Tuning an antibody Fv against a bacterial carrier domain-containing protein

The target is a bacterial carrier domain-containing protein, possibly a single domain of it: MTEQDILTAVQDIFRDNFDDDTLVITRETCADDIEDWDSLEQINLLTAIEKKFNIKFKLSDVRGLKDVGDLLDLVARMV

The starting Fv, numbered sequentially along each chain: VH: QVQLVQSGAEVKKPGASVKVSCKAFGYTFTDYSIHWVRQAPGQGLEWVGWIRPDSGGTNYAQKFQGRVTMTRDTSISTAYMELSRLRSDDTAVYYCARESDDSFLDARLDYWGQGTMVTVSS VL: DIQMTQSPSSVSASVGDRVTIACRASQSINSLLNWYQQRPGKAPQLLIYAASTLQSGVPSRFSGSGSGTDFTLTINSLQPEDFATYYCQQFYTSLWTFGGGTKLEIK

Co-folded model of the target and the binder:
């Protein structure tokens, strides 16, 4: 599974969760870039990613994520 | 078999510093974060912060920012909490505790040290 | 910070009673709540995690329920060793907080 395949799936999850089919994410995208990306949406996004990729995040793995790039790298290590 | 053993009681004067140690046994020290929680006499539990032993990364309760420093020595599986500019209301039992999880939705403090009494008096 | 409010602050009950202890969060924390028991002079011990999952070795008379803002710890058929103070604790944010505690006294 390529990084681009992971990015495409994660972007679809972001678009669905934020109800915005035009949303574009990059490796540099962070919570400050998306107005509705709060603690509740963080849980929803991570849960949806777990389901999509059939993986389980630990709190220690996710508490240090700064941007989408870190998230993509974490998913890539777990698939 | 998992055990956290803390250093002994301390008596300090206002303005001094104290450093409490927490030695881990029976597990891979670098795999689990260590939290510090204090309890003043007759009072409830108060979260101080955590340290990741793998990176040394920390997070502190806002009340303790600027006065607390958490460190570790991975070669001896030991975490430390240092509190500076002590006041009488810092008198408390200080606990270390290990954070465990199976997912990001079930983190918990499953093992606790025995506590270290720190008394601050003139 | 998320404030955790426990009620009652203390309760007296008899052996065999059913006791409930409440914990309310100042905002929704989903199910990211733990319960601890602290016997006098001892360190706290984990009782329940993620609102309702019983820690290994904890008697089945303990149970937890709730989500969002309102949570309950229940002790069915109270035993003498259940004399303790009970704390809830949230881990929804990076700044963990405990409730003020509920002291359970056995008659």
């Amino acid at each position: 599974m390529t990084e681009q395949d992971i990015l495409t799936a994660v972007q679809d999850i972001f678009r669905d969760n934020f109800d915005d089919d035009t949303l574009v994410i990059t490796r540099e995208t962070c919570a400050d870039d998306i107005e509705d990306w709060d603690s509740l949406e963080q849980i929803n996004l991570l849960t949806a990613i777990e389901k999509k990729f059939n993986i389980k995040f630990k709190l220690s793995d996710v508490r240090g994520l700064k941007d989408v790039g870190d998230l993509l790298d974490l998913v890539a290590r777990m698939v | 078999q998992v055990q956290l053993v803390q250093s002994g009681a301390e008596v300090k004067k206002p303005g001094a510093s104290v450093k409490v140690s927490c030695k881990a046994f029976g597990y891979t020290f670098t795999d689990y974060s260590i939290h510090w929680v204090r309890q003043a006499p007759g009072q409830g539990l108060e979260w101080v912060g955590w340290i990741r032993p793998d990176s040394g990364g920390t997070n502190y309760a806002q009340k303790f920012q600027g006065r607390v420093t958490m460190t570790r020595d991975t070669s001896i599986s030991t975490a430390y909490m240092e509190l500076s500019r002590l006041r009488s209301d810092d008198t408390a039992v200080y606990y270390c505790a290990r954070e465990s999880d199976d997912s990001f939705l079930d983190a918990r403090l499953d093992y606790w040290g025995q506590g270290t009494m720190v008394t601050v008096s003139s | 910070d998320i404030q955790m409010t426990q009620s009652p602050s203390s309760v007296s009950a008899s052996v065999g009673d059913r006791v409930t202890i409440a914990c309310r969060a100042s905002q929704s924390i989903n199910s990211l709540l733990n319960w601890y028991q602290q016997r006098p002079g001892k360190a706290p011990q984990l009782l329940i995690y993620a609102a309702s999952t019983l820690q290994s070795g904890v008697p089945s008379r303990f149970s937890g329920s709730g989500s969002g803002t309102d949570f309950t710890l229940t002790i069915n058929s109270l035993q003498p060793e259940d004399f303790a103070t009970y704390y809830c604790q949230q881990f929804y944010t990076s700044l963990w907080t405990f409730g003020g505690g509920t002291k359970l006294e056995i008659k």

Every structure and every effect on binding described here comes from computation rather than experiment.

The first candidate changes VH Glu99 to Asp in CDR-H3, where the glutamate forms a salt bridge with target Arg63. It ranks far worse than the start and cannot be placed reliably on the target. Asp keeps the charge but is a methylene shorter, so it may fall short of the arginine.

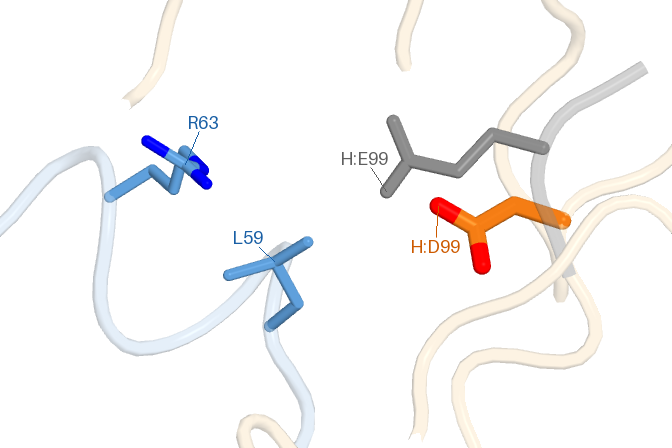
VH Glu99 to Asp near target Leu59 and Arg63, with the old side chain gray, the new one orange and target residues blue. Each close-up shows one of several predicted models, with close polar atoms joined by dashes; the text goes by what most predictions agree on, which may be fewer bonds.

Next comes VH Asp101 to Asn. The aspartate rests against target Lys58 and hydrogen bonds to the backbone of target Leu59. The predicted effect is strongly negative, and the binding mode becomes uncertain. Asn is nearly the same shape but neutral, which suggests that the charge near the lysine matters in these surroundings.

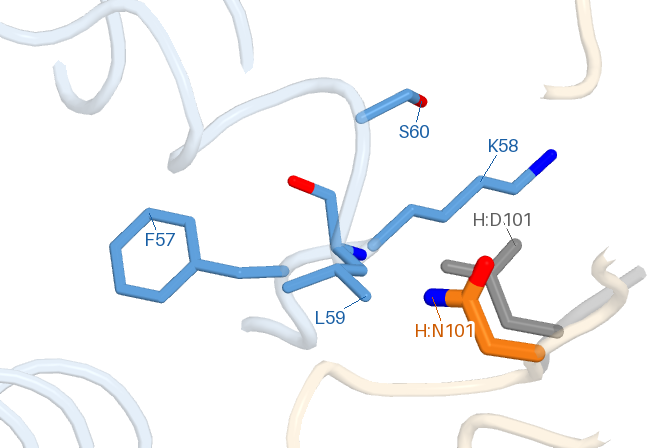
VH Asp101 to Asn beside target residues Phe57 through Ser60.

VH Phe104 to Arg replaces a ring nestled among target Ile43, Leu46, Glu50, Phe57, Lys58 and Leu59, at a position whose backbone hydrogen bonds to that of Phe57. The edit is computed to be unfavorable. Arg keeps the backbone bond, adding a hydrogen bond to target Thr47 and a salt bridge to target Glu50, but the antibody shifts and VL Tyr92 loses target Ser39 and Leu40. The polar gains probably cannot repay removing a ring from a largely hydrophobic patch.

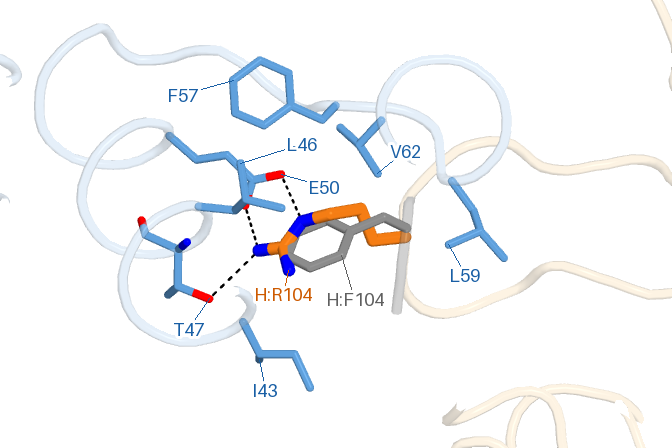
VH Phe104 to Arg among target Leu46, Thr47, Glu50 and Phe57.

In CDR-H2, VH Trp50 to Tyr alters a residue lying against target Arg63. The candidate ranks about level with the start and is not kept. Tyr still leans on the arginine and now hydrogen bonds to it, perhaps making up for its smaller ring.

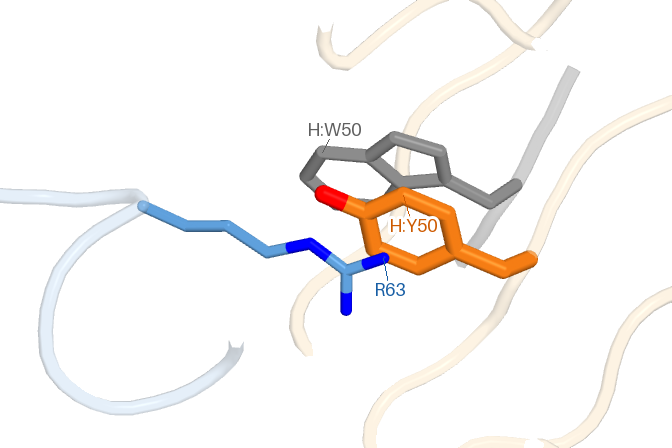
VH Trp50 to Tyr next to target Arg63.

Another candidate pairs VH Ser103 to Lys with VH Phe104 to Arg. The serine only grazes target Phe57, Lys58 and Leu59, while the phenylalanine fills the hydrophobic patch. The pair ranks far worse, with no dependable placement. Extra positive charge near target Lys56 and Lys58 may compound the loss of the ring.

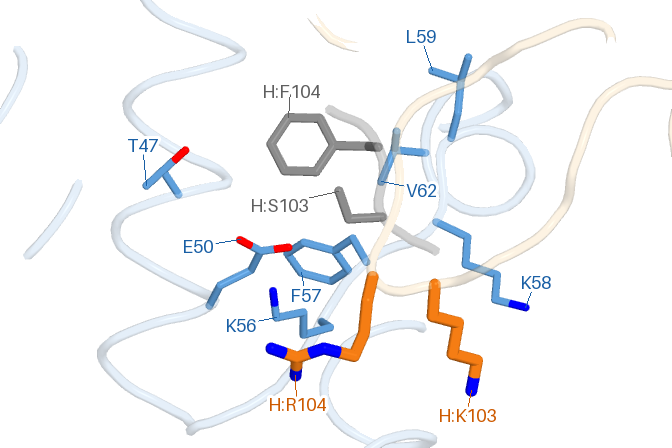
VH Ser103 to Lys and Phe104 to Arg, overlaid on the earlier pose near target Glu50, Lys56 and Lys58.

The next combines VH Asp101 to Ala, VH Ser103 to Arg, VH Phe104 to Tyr and VL Tyr92 to Val. The old VH residues line target Phe57 through Leu59 and the hydrophobic patch; the VL tyrosine touches target Ser39 and Ile43 and bonds to the backbone of Leu40. The combination is computed to be highly unfavorable. No trustworthy complex emerges, and the blame cannot be assigned to any one edit.

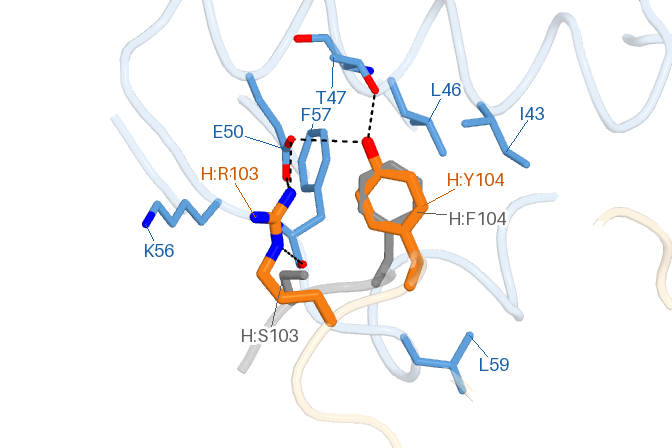
VH Ser103 to Arg and Phe104 to Tyr near target Ile43, Glu50, Lys56 and Phe57.

VH Ser103 to His changes just the serine that skims target Phe57 through Leu59. The predicted effect is positive, making this the best design so far. His hydrogen bonds to target Glu50 and lies against both it and Lys56, while VH Asp101 gains a bond to the backbone of target Ser60. The polar ring seems to span a gap too wide for serine.

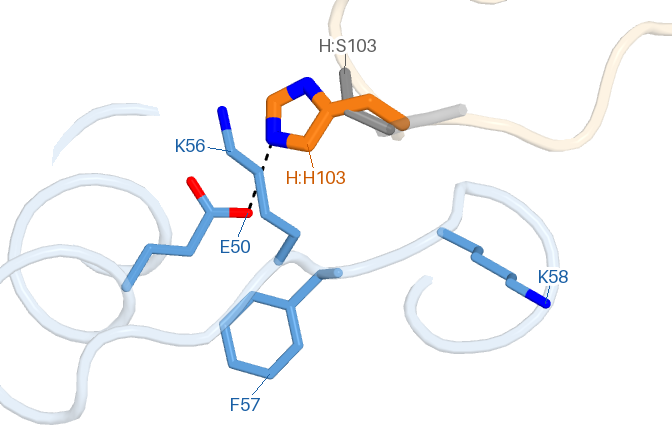
VH Ser103 to His with target Glu50, Lys56, Phe57 and Lys58.

On that base, a candidate makes the VH edits Glu99 to Asp, Asp101 to Val, His103 to Glu and Phe104 to Lys. The old residues engage target Arg63, Ser60, Glu50 and the hydrophobic patch, respectively. It ranks far worse, and its position on the target is unresolved. An acid facing target Glu50 and the missing phenyl ring are both plausible causes, though neither is isolated.

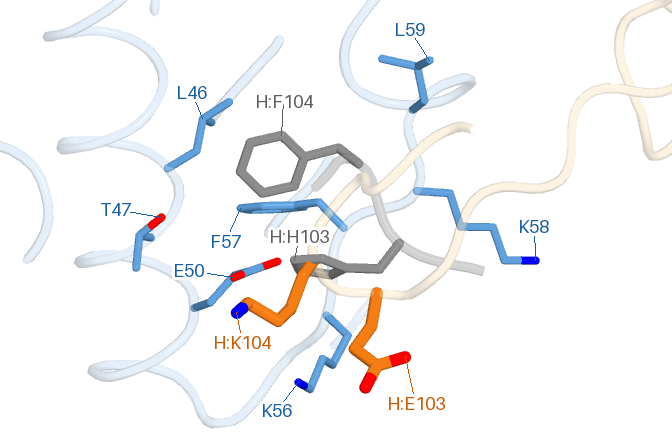
VH His103 to Glu and Phe104 to Lys, overlaid on the earlier pose near target Leu46, Glu50 and Phe57.

VH Trp50 to Tyr now appears with VL Tyr92 to His. The tryptophan contacts target Arg63, and the tyrosine meets target Ser39, Leu40 and Ile43. The pair is computed to be favorable, and both edits carry forward. VH Tyr50 adds its hydrogen bond to the arginine, while VL His92 retains only target Ser39 and VH Asp101 loses its bond to the target Ser60 backbone. The VH edit was neutral earlier, hinting at the VL edit or the combination, but the contacts do not explain the gain.

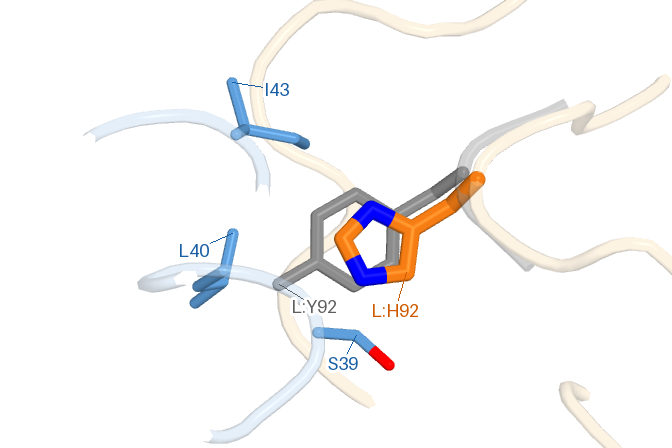
VL Tyr92 to His beside target Ser39, Leu40 and Ile43.

The following candidate carries VH Arg52 to Gln, VH Asp101 to Asn, VH Asp102 to Ser and VL His92 to Met. Beforehand, VH Arg52 and Asp101 hydrogen bond to target Ser60, VH Asp102 brushes target Phe57 and Lys58, and VL His92 touches target Ser39. It ranks better and becomes the best design so far.

VH Gln52 now lies against target Arg63, and VH Asn101 bonds to both backbone and side chain of target Ser60. VL Met92 settles onto target Leu40 and Ile43, a likely fit for its flexible, nonpolar side chain. VH Ser102 stays peripheral, and VH Ala107 loses target Leu59. No edit can be credited alone, but VH Asn101, costly in the starting design, is evidently acceptable in this company.

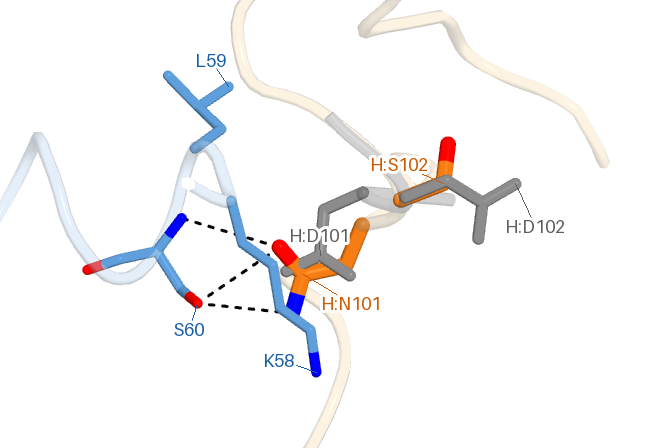
VH Asp101 to Asn and Asp102 to Ser along target Lys58, Leu59 and Ser60.

Next, VH His35 to Asp in CDR-H1 accompanies VH Glu99 to Asp. The histidine hardly reaches target Arg63, while the glutamate forms the salt bridge with it and touches target Leu59. The predicted effect is positive, and both edits join the best design so far.

VH Asp35 takes over the salt bridge, and VH Asp99 stays against target Leu59. VH Gln52 and Ser102 gain bonds to the target backbone at Ser60 and Leu59, respectively. VH Ala107 regains that leucine as VH Phe104 leaves it, and VH Tyr50 loses its hydrogen bond. The shorter acid at VH position 99 is probably tolerated now because another carboxylate serves the arginine.

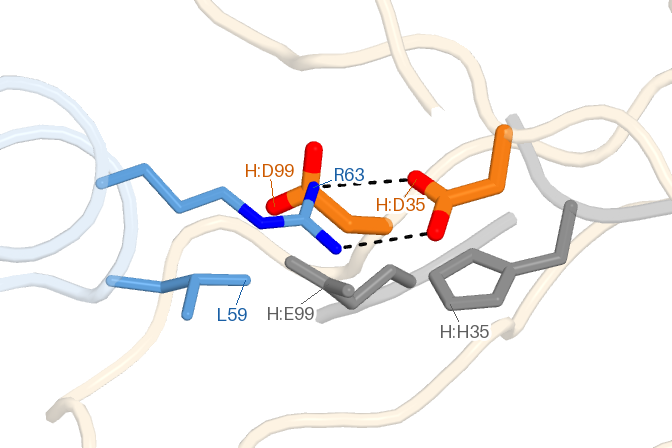
VH His35 to Asp and Glu99 to Asp with target Leu59 and Arg63.

VH Tyr50 to Trp and VH His103 to Lys replace the ring against target Arg63 and the ring against target Glu50 and Lys56. This is computed to be very unfavorable, leaving no convincing bound arrangement. Trp and Tyr were interchangeable earlier, so suspicion falls on the new lysine, which target Lys56 may repel, although it is not tested alone.

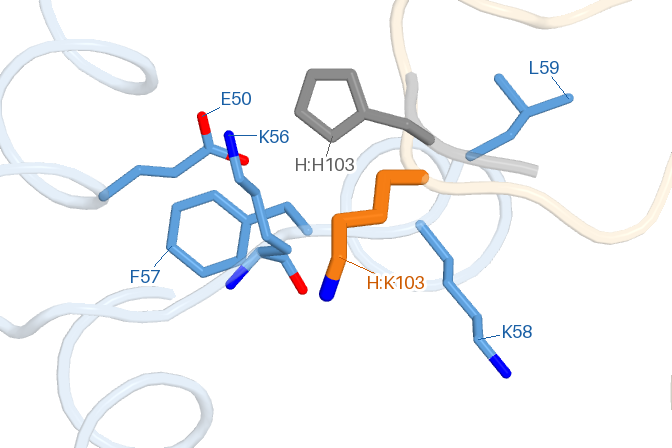
VH His103 to Lys, overlaid on the earlier pose near target Glu50, Lys56 and Lys58.

Another pairing is VH Asp35 to Asn with VH Asn101 to Ser. The aspartate holds target Arg63, and the asparagine contacts target Lys58 and bonds to Ser60. The candidate ranks far worse. Both new residues make only glancing contact, and VH Gln52 and Ser102 lose their bonds to the target backbone. Lost charge at one site and lost reach at the other may both contribute.

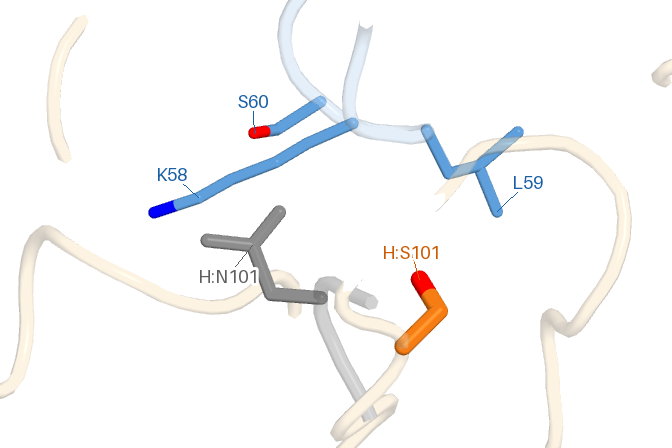
VH Asn101 to Ser near target Lys58, Leu59 and Ser60.

VH Asn101 to Ser is also tried with VH Phe104 to Arg, changing a partner of target Ser60 and the ring among target Ile43, Leu46, Phe57 and Val62. The predicted effect is sharply negative. Arg again finds target Thr47 and Glu50 but gives up Ile43, the new serine misses target Ser60, and VH Ser102 loses its backbone bond. As before, a new salt bridge seems unable to cover the losses.

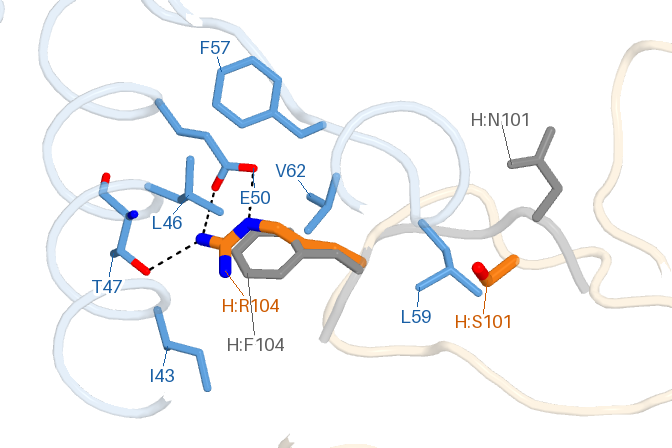
VH Asn101 to Ser and Phe104 to Arg with target Ile43, Thr47, Glu50 and Leu59.

VH Phe104 to Tyr adds a hydroxyl to the same ring in the hydrophobic patch. The predicted effect is roughly neutral, so Phe stays. Tyr keeps much of the packing and hydrogen bonds to target Glu50 and the backbone of Thr47. However, its backbone bond to target Phe57 is gone, and both it and VL Leu32 lose target Ile43, so gains and losses may cancel.

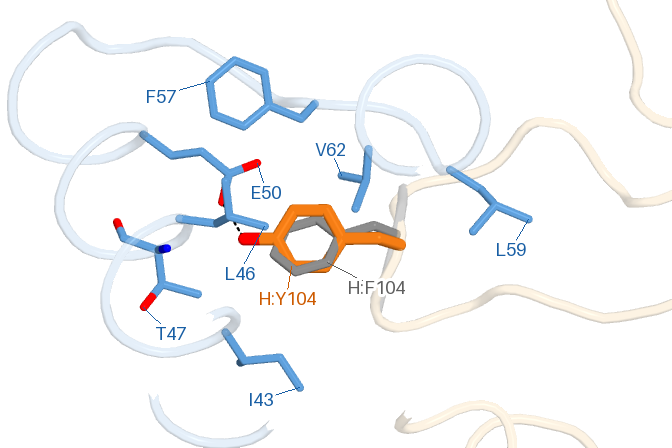
VH Phe104 to Tyr among target Ile43, Leu46, Thr47, Glu50 and Phe57.

The best design overall has VH Asp35, Tyr50, Gln52, Asp99, Asn101, Ser102 and His103, plus VL Met92. It ranks far better than the start, and its interface is predicted with confidence.

Its sequence: VH: QVQLVQSGAEVKKPGASVKVSCKAFGYTFTDYSIDWVRQAPGQGLEWVGYIQPDSGGTNYAQKFQGRVTMTRDTSISTAYMELSRLRSDDTAVYYCARDSNSHFLDARLDYWGQGTMVTVSS VL: DIQMTQSPSSVSASVGDRVTIACRASQSINSLLNWYQQRPGKAPQLLIYAASTLQSGVPSRFSGSGSGTDFTLTINSLQPEDFATYYCQQFMTSLWTFGGGTKLEIK

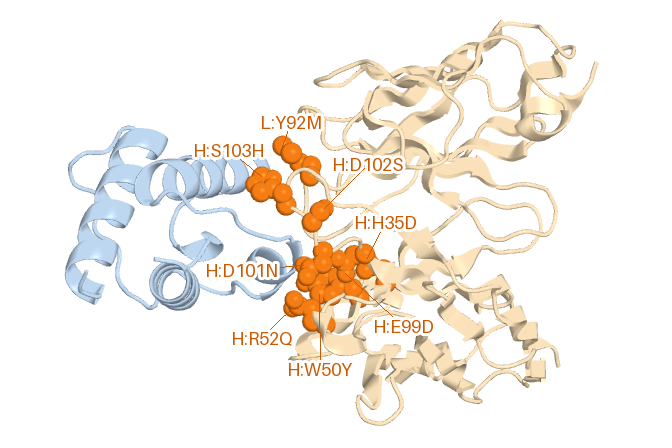
The final complex, with the target pale blue, the binder pale orange and side chains that differ from the start as orange spheres.

Against this target, the predictions favor an aromatic ring, Phe or Tyr, at VH position 104 for the hydrophobic patch around target Leu46, Phe57 and Val62. They also favor an acid within reach of target Arg63, best supplied here by VH Asp35 alongside Asp99, with aromatic residues at VH position 50 and VL position 96 flanking the arginine. His at VH position 103 suits target Glu50 and Lys56. In the best combination, neutral polar residues at VH positions 52, 101 and 102 hydrogen bond to target Leu59 and Ser60, while VL Met92 covers target Leu40 and Ile43.

The predictions disfavor Arg at VH position 104 and leaving target Arg63 without an acidic partner. Lys at VH position 104, Lys, Arg or Glu at VH position 103, and Ser, Ala or Val at VH position 101 also look worth avoiding, though each is seen only alongside other edits. Context matters too: VH Asp99 and Asn101 each rank far worse alone, yet both belong to the design the predictions like best.